Designing a Minibinder Against PilZ

The target is the pilus assembly protein PilZ from Ferrimonas, or possibly one domain of it. Its site combines beta strands with surrounding loops, including the end of the chain.

Target sequence: MTTSLTHHYASLTELRLAYMAFLKGGGLFVPSEQPNRLGDRVELKVTLPGDAEPQRIIGPVVWLNPQADNQRPMGVGVAFAEGDQALRSRIERLLADTLGSGQLTWTL

Starting binder, a helical protein of 84 residues: MKKIIKILKGLSEKDVKYLEQFKQNLKYFLKYVKDSSDDILKRKEEEAKELEKRYKGSKKAVKYLEKVMKDFKKEFKELKKKKQ

Computed backbone of the complex, before any changes:
């Protein structure tokens, strides 16, 4: 049984905050109040800024914000699989101006 | 199992879970991290200092966070040594 999470990233700023560039295959953080544990396999249905259709990924939870704070919402970070590398590349192209900037995100 | 509850006696259950999750995030991070690493360590040290400020009213929480970061730093540097 795989938990399904849906999220629309409304802006490139939000996408930058959610993108986990520090992972070998990349990943996305999704704000969520659903209880999850590290290692759970979850499905994400995420819509990138400007897109009409969501993208579907399935992967392990590799990051948990267990409660919200001033800078970061509660939620889960999910690693991309090998089959998601086209999506990873597209996100990195969208964020090309800000990747490597050292700015804080919702995870690291 | 219940070791974290004893170490952090006096904190709310919510705070105990939060601090435990910080530790577990770091452990899982080591499994998935890229090789480009020094900036990442600096960022995690800064995050830990922010948490230490947040929990400065609990010496046990601060000591717990210091131990977590000492262990993480050791393991992170060991990953760098295995790099050829």
């Amino acid at each position: 049984m795989t938990t399904s999470l849906t999220h629309h990233y409304a802006s490139l700023t939000e996408l930058r905050l959610a993108y986990m560039a520090f992972l070998k295959g990349g990943g996305l953080f999704v704000p969520s109040e659903q209880p999850n544990r590290l290692g759970d396999r979850v499905e994400l249905k995420v819509t990138l800024p400007g897109d009409a259709e969501p993208q579907r990924i399935i992967g392990p939870v590799v990051w948990l914000n267990p409660q919200a704070d001033n800078q970061r919402p509660m939620g889960v970070g999910v690693a991309f699989a090998e089959g998601d590398q086209a999506l990873r590349s597209r996100i990195e192209r969208l964020l090309a101006d800000t990747l490597g900037s050292g700015q804080l995100t919702w995870t690291l | 199992m219940k070791k974290i509850i004893k170490i952090l006696k006096g904190l709310s259950e919510k705070d105990v879970k939060y601090l435990e999750q910080f530790k577990q995030n770091l452990k899982y991070f080591l499994k998935y991290v890229k090789d480009s690493s020094d900036d990442i360590l600096k960022r995690k040290e800064e995050e830990a200092k922010e948490l230490e400020k947040r929990y400065k009213g609990s010496k046990k929480a601060v000591k717990y966070l210091e131990k977590v970061m000492k262990d993480f730093k050791k393991e992170f540097k060991e990953l760098k040594k295995k790099k050829q």

All structures and effects on binding here are computational predictions, not measurements. Each trial edits the best design so far, called the parent sequence. Residues belong to the binder unless assigned to the target.

The first trial combines Tyr18Phe, Tyr28Phe and Phe29Lys in helix 2. Tyr18 rests on target Pro66 and Gln67, Tyr28 on target Leu38, Gly39 and Val62, and Phe29 on target Phe22. Computed binding goes down, and no reliable pose emerges. Replacing a hydrophobic ring with charged lysine may be costly, though the lost hydroxyls could also matter.

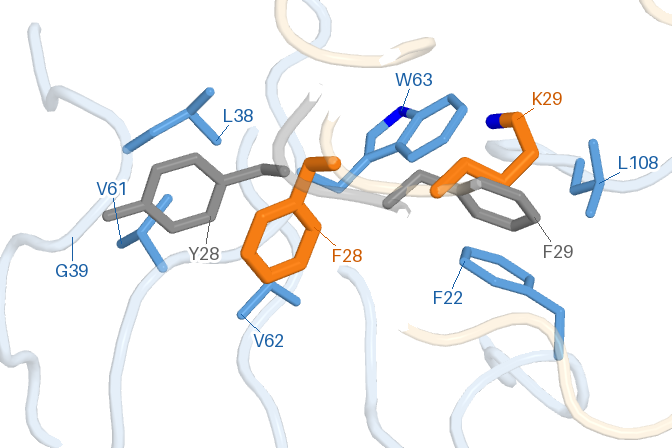
Tyr28Phe and Phe29Lys near target Phe22, Leu38 and Val62, with old side chains gray, new ones orange and target residues blue. Dashes in these pictures mark polar contacts in a single prediction; the text counts only contacts that most of the models share.

Next come Gln21Tyr, Tyr32Trp and Glu47His. Gln21 lies against target Leu64 and Pro66, Tyr32 touches target Val62 and shares a backbone hydrogen bond with target Lys24, and Glu47 grazes target Arg72 and Thr107. Computed binding holds steady, so the parent sequence stays. Tyr21 keeps the same neighbours, while Trp32 also reaches target Leu23, Pro60 and Ala79, without evident net benefit.

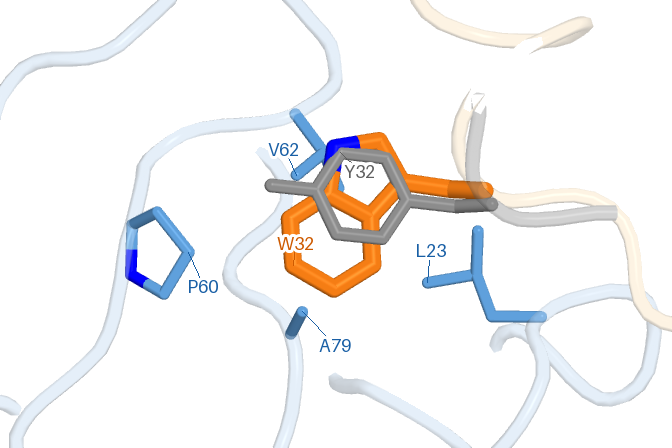
Tyr32Trp beside target Leu23, Pro60, Val62 and Ala79.

Trial 3 shrinks Tyr32 and two helix 3 residues through Tyr32Leu, Ile40Val and Arg43Ala. Ile40 and Arg43 both touch target Leu108, and Arg43 also meets target Gly102. Computed binding is about the same, but the pose is too uncertain to interpret, and the edits are dropped.

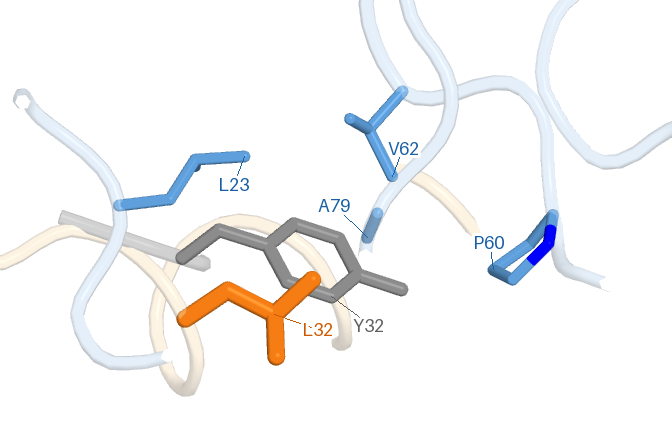
Tyr32Leu with target Leu23, Pro60, Val62 and Ala79.

Trial 4 makes Tyr18Lys, Gln24Asn and Lys34Arg. Tyr18 covers target Pro66, Gln24 brushes target Leu38, and Lys34, in a loop, lies on target Lys24 with a backbone hydrogen bond to target Phe22. The modelled interface is no better or worse, and nothing is kept. Lys18 merely grazes target Gln67. Arg34 forms a salt bridge with target Glu92 but approaches target Arg88, so attraction and repulsion may cancel.

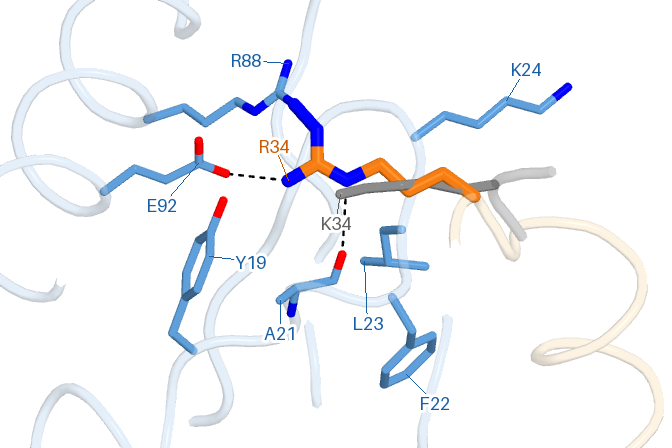
Lys34Arg among target Phe22, Lys24, Arg88 and Glu92.

Lys34Arg returns in trial 5 with Arg43Pro, which replaces a side chain lying on target Gly102 and Leu108. Computed binding hardly moves, leaving the parent sequence in place. The binder sits differently, however, with Arg34 making no lasting contact and Pro43 skimming target residues 22 to 24. A similar outcome can thus conceal a different pose.

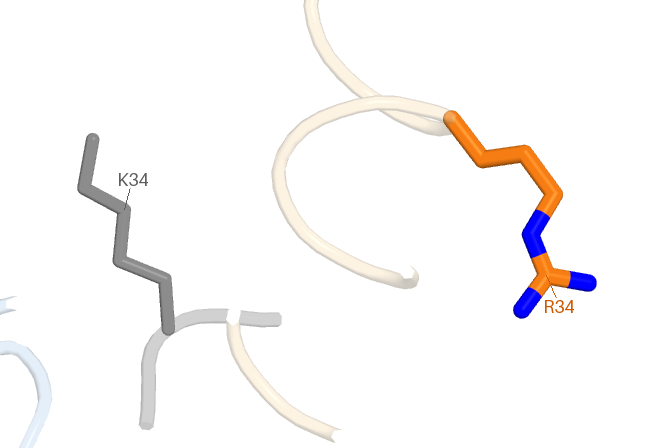
Lys34Arg with the old binder laid onto the new pose, and no target residue near enough to draw.

Trial 6 pairs Gln24Lys, at the fringe by target Leu38, with Tyr32Asp, which removes the ring on target Val62. The modelled interface deteriorates, with no dependable pose. Since tryptophan and leucine at 32 appeared in neutral trials, a carboxylate beside this hydrophobic patch is a plausible cause.

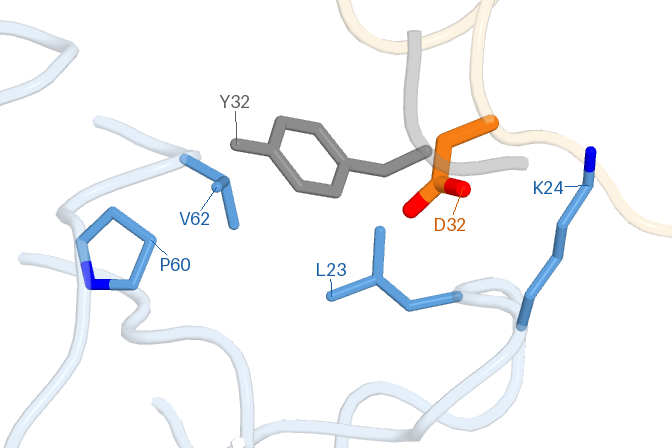
Tyr32Asp near target Leu23, Lys24, Pro60 and Val62.

Asn25Lys and Lys34Asp follow. Asn25 rests on target Trp63 and hydrogen-bonds to the backbone of target Leu64, while Lys34 adjoins target Phe22 and Lys24. Computed binding goes down and the binder's placement becomes uncertain. A short amide suits bonding to an exposed backbone, and lysine may be unable to copy it, although Asp34 could share the blame.

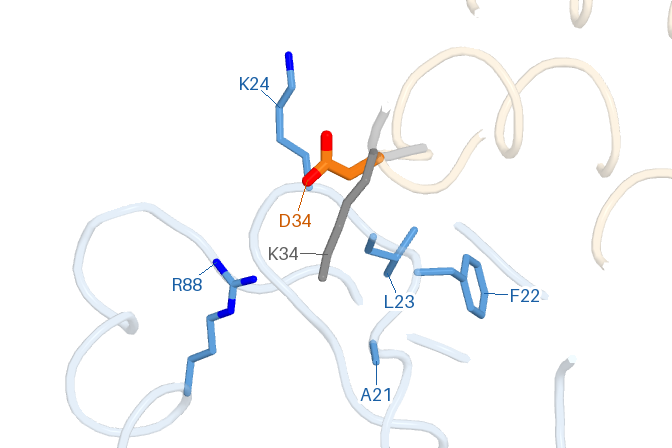
Lys34Asp beside target Phe22, Lys24 and Arg88.

Trial 8 introduces Lys17Ile and Gln21Thr. Lys17 has no persistent partner, whereas Gln21 touches target Leu64 and Pro66. Computed binding goes up, and this becomes the parent sequence. Thr21 keeps both neighbours, Ile17 has no stable contact, and Arg43 gains a hydrogen bond to the backbone of target Leu108. Compact threonine may fit this nonpolar spot more neatly, but the two edits are not separated.

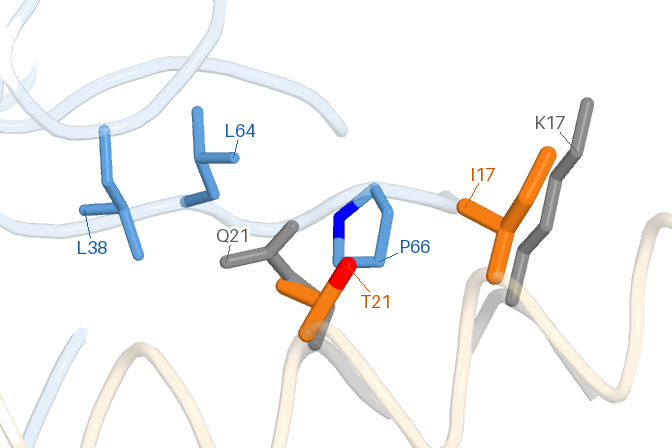
Gln21Thr and Lys17Ile with target Leu38, Leu64 and Pro66.

In trial 9, Thr21Gln restores the original residue against target Leu64 and Pro66, and Met69Leu alters a helix 4 residue with no regular target contact. The modelled interface deteriorates sharply, yielding no trustworthy pose. This supports a role for threonine, though Leu69 might disturb the binder's own fold.

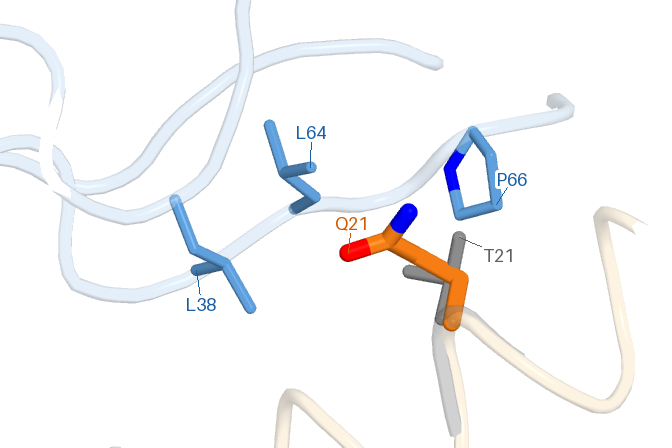
Thr21Gln near target Leu38, Leu64 and Pro66.

Trial 10 tests Tyr28Leu and Lys34Trp, changing the ring over target Leu38, Gly39 and Val62 and the loop residue on target Lys24. Computed binding goes down, and the pose is unresolved. Leucine may cover the flat surface at the glycine poorly, or tryptophan may crowd the loop.

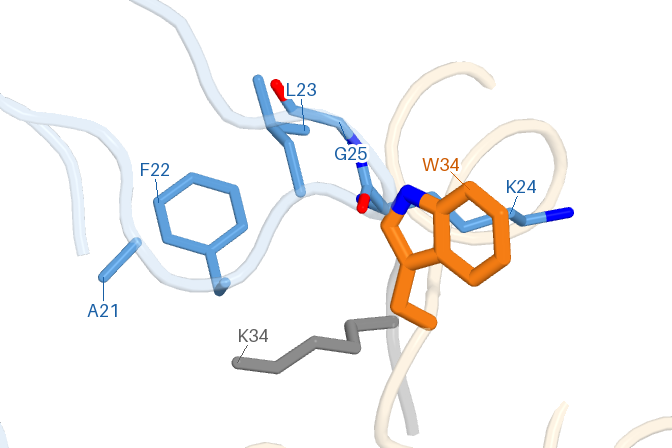
Lys34Trp, laid onto the earlier design's pose, beside target Ala21, Phe22 and Lys24.

Trial 11 brings Val33Trp, Arg43Tyr and Lys44Ile. Val33 grazes target Phe22 and Lys24, Arg43 hydrogen-bonds to the backbones of target Gly102 and Leu108, and Lys44 lies on that leucine. The modelled interface improves greatly, and all three edits are carried forward. Trp33 and Tyr43 make only glancing contact, but Ile44 sits on target Leu108, which Phe29 now reaches too, and Tyr32 adds target Pro60. A more hydrophobic setting for the target's terminal leucine is a likely explanation.

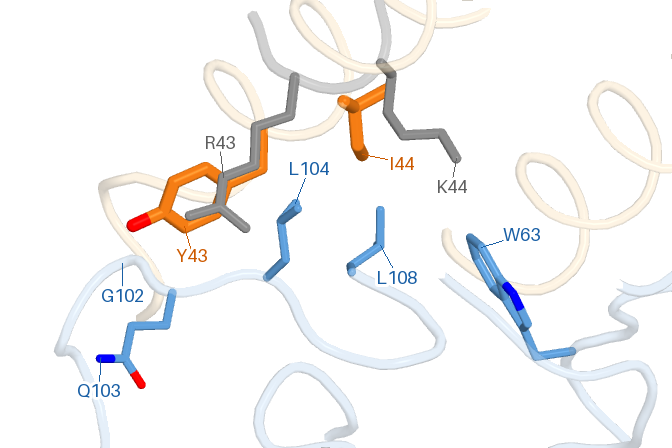
Arg43Tyr and Lys44Ile with target Trp63, Gly102, Leu104 and Leu108.

Next are Ile17Pro, Tyr18Phe and Tyr28Gln. Ile17 now brushes target Pro66, Tyr18 rests on target Pro66 and Gln67, and Tyr28 spans target Leu38, Gly39 and Val62. Computed binding goes down steeply. Phe18 retains only light contact, Gln28 misses the glycine, and Lys14 and Tyr32 lose contacts with target Gln67 and Ala79 respectively. Proline may distort helix 2, compounding the thinner packing.

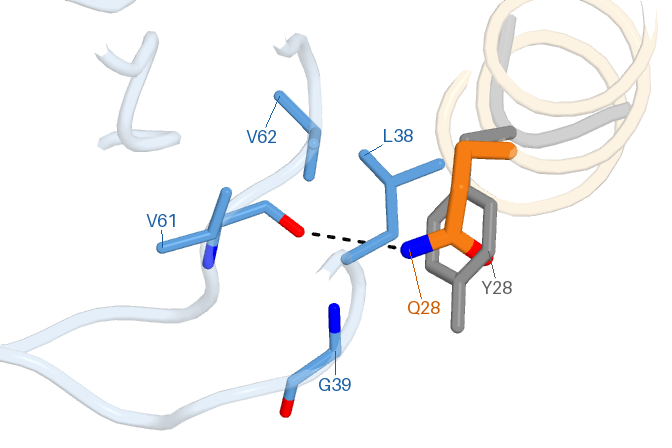
Tyr28Gln over target Leu38, Gly39 and Val62.

Trial 13 combines Asp39Ile, at a position with no steady partner, and Tyr43Ala, removing a ring that skims target Gly102. The modelled interface deteriorates. Neither new residue engages the target, and Ile40 loses target Leu108. Alanine at 43 appeared in a neutral trial when it replaced arginine, so tyrosine may offer particular support to this arrangement.

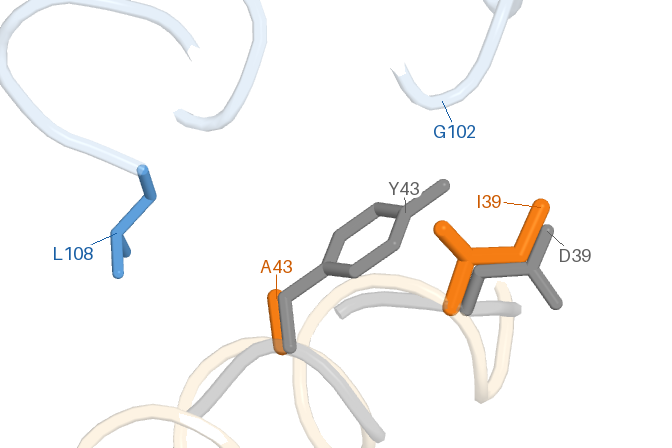
Tyr43Ala and Asp39Ile near target Gly102 and Leu108.

Trial 14 makes Lys14Glu, Gln24Ile, Ile44Val and Glu47Asp. In the parent sequence, Lys14 touches target Gln67, Gln24 brushes target Leu38, Ile44 meets target Leu108, and Glu47 forms a salt bridge with target Arg72. Computed binding goes down by a wide margin. Glu14 loses its partner, yet Val44 and Asp47 keep theirs and Ile24 settles against the target's Leu38. The contacts explain little of so large a loss.

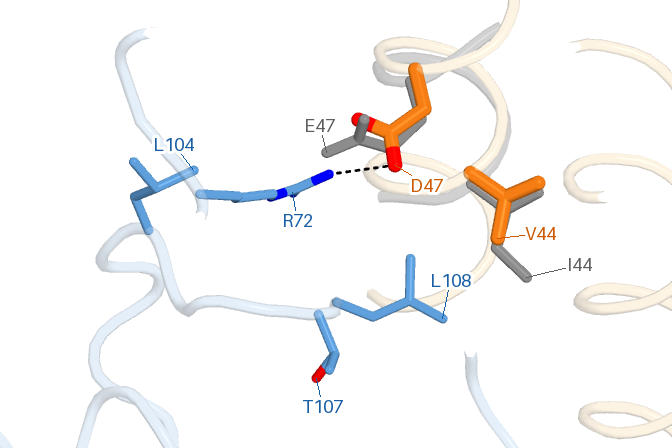
Glu47Asp and Ile44Val with target Arg72, Thr107 and Leu108.

Tyr18Gln, Gln24Leu, Asn25Val and Ile40Asn make up trial 15. Tyr18 and Gln24 flank target Pro66 and Leu38 respectively, Asn25 bonds to the backbone of target Leu64, and Ile40 touches target Phe22 and Leu108. The modelled interface deteriorates severely, with no credible pose. Valine's side chain cannot hydrogen-bond, and asparagine is a poor match for hydrophobic neighbours, so several losses probably add up.

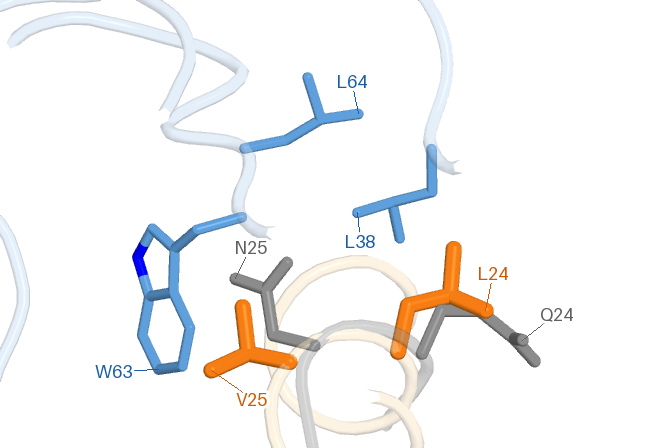
Asn25Val and Gln24Leu, laid onto the earlier design's pose, with target Leu38, Trp63 and Leu64.

Trial 16 applies Lys34Asn, Ser36Asn, Glu46Arg and Glu47Asn. Lys34 bonds to the backbones of target Ala21 and Phe22 but lies near the like-charged target Arg88. Ser36 and Glu46 lack lasting contacts, and Glu47 pairs with target Arg72. Computed binding goes up, giving a new parent sequence.

Asn34 keeps its hydrogen bonds, sheds the charge and nestles against target residues 22 to 24, while Asn36 stays free. Arg46 bonds to the backbones of target Gly102 and Leu108 and rests on target Leu104, and Asn47 bonds to the backbone of target Thr107. Glu50 takes over the salt bridge, and Tyr18 gains a hydrogen bond to target Asp69. Relieved repulsion and a better-held target tail may both contribute.

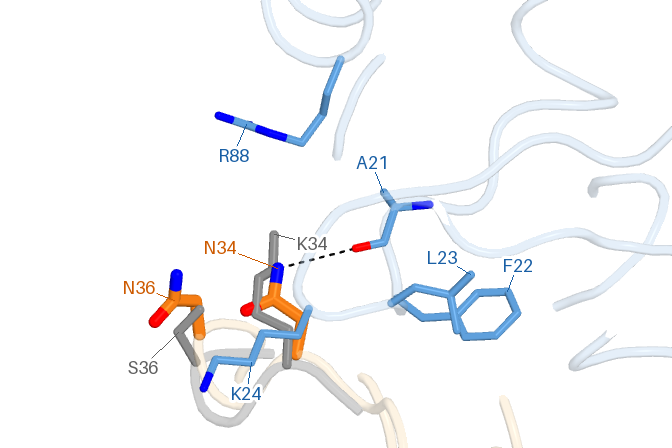
Lys34Asn and Ser36Asn near target Ala21, Phe22, Lys24 and Arg88.

Trial 17 tries Tyr28Phe, Asn34Asp, Leu41Val and Ala48Val. Tyr28 covers target Leu38, Gly39 and Val62, Asn34 hugs the target loop from Ala21 to Lys24, and the other two have no consistent contact. The modelled interface deteriorates. Phe28 keeps its neighbours and other helix 2 residues gain some, but Asp34 loses the bond to target Ala21, and the Asn47 hydrogen bond and Glu50 salt bridge disappear. Aspartate's side chain cannot donate a hydrogen bond, which may be part of the cost.

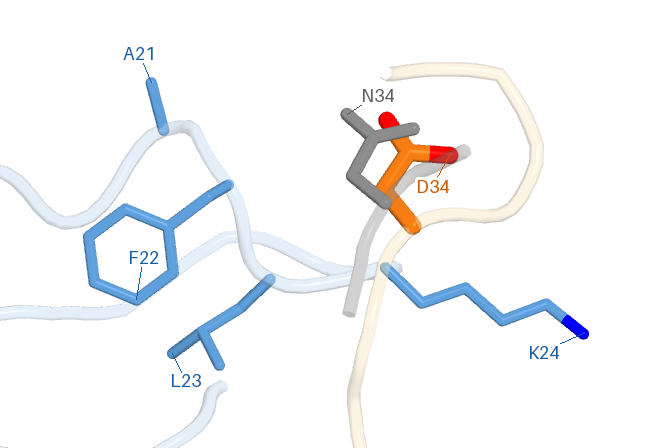
Asn34Asp beside target Ala21, Phe22, Leu23 and Lys24.

Trial 18 combines Lys14Ser, Asn25Asp and Asn34Tyr. Lys14 bonds through its backbone to target Gln67, Asn25 to the backbone of target Leu64, and Asn34 to those of target Ala21 and Phe22. Computed binding goes down heavily, and no convincing pose is found. Removing both amides probably costs hydrogen bonds, and tyrosine, like tryptophan before it, may be too bulky at 34.

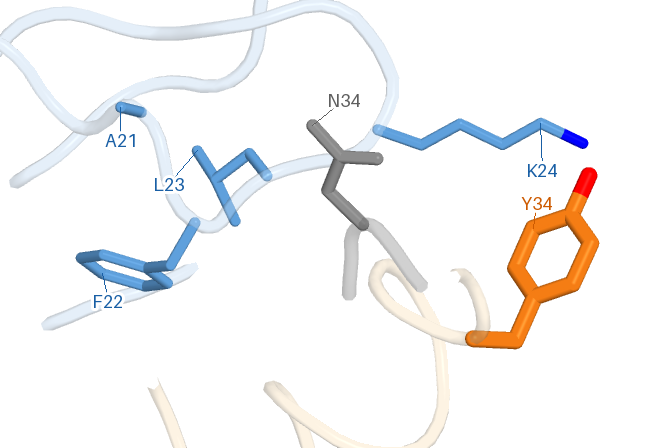
Asn34Tyr, laid onto the earlier design's pose, with target Ala21, Phe22 and Lys24.

Trial 19 pairs Thr21Leu, against target Leu64 and Pro66, with Gln24Asn, at the edge of target Leu38. The modelled interface deteriorates markedly. Both positions keep their neighbours, but Lys14 and Tyr18 lose their hydrogen bonds to target Gln67 and Asp69. Gln24Asn appeared in a neutral trial, so suspicion falls on leucine shifting this end of the helix. Size alone is unlikely to be the reason, since tyrosine was tolerated in place of Gln21.

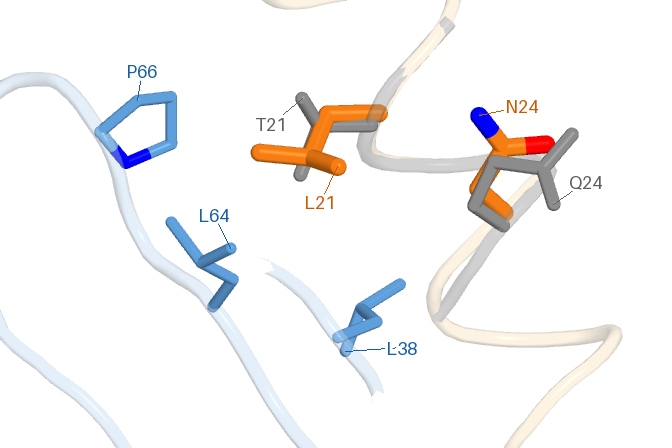
Thr21Leu and Gln24Asn near target Leu38, Leu64 and Pro66.

The best design is therefore that of trial 16, carrying Lys17Ile, Gln21Thr, Val33Trp, Lys34Asn, Ser36Asn, Arg43Tyr, Lys44Ile, Glu46Arg and Glu47Asn. Its interface is modelled with confidence, and its predicted binding is far better than at the start.

Final sequence: MKKIIKILKGLSEKDVIYLETFKQNLKYFLKYWNDNSDDILKYIERNAKELEKRYKGSKKAVKYLEKVMKDFKKEFKELKKKKQ

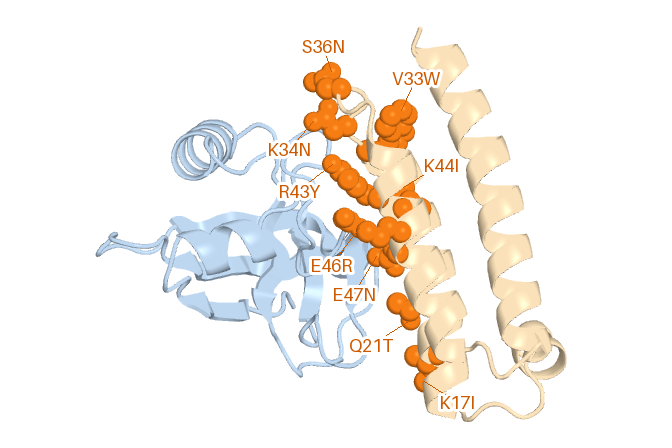
The final complex, with the target pale blue, the binder pale orange and side chains changed from the start as orange spheres.

Because the edits come in groups, preferences at single positions remain inferences. Along helix 2, the predictions favor Tyr18 and compact Thr21 around target Pro66, the Asn25 amide at the backbone of target Leu64, Tyr28 over target Gly39, and hydrophobic rings at 29 and 32 against target Phe22 and Val62. In the loop, they favor a small, neutral amide at 34. Along helix 3, they favor hydrophobic Ile40 and Ile44 against target Phe22 and Leu108, Tyr43 over target Gly102, and hydrogen-bonding Arg46 and Asn47 along the target's tail, with Glu50 and Arg54 complementing target Arg72 and Asp69. They argue against replacing Asn25 or Tyr28, placing glutamine or leucine at 21, adding charge at 29 or 32, and putting aspartate or a large ring at 34.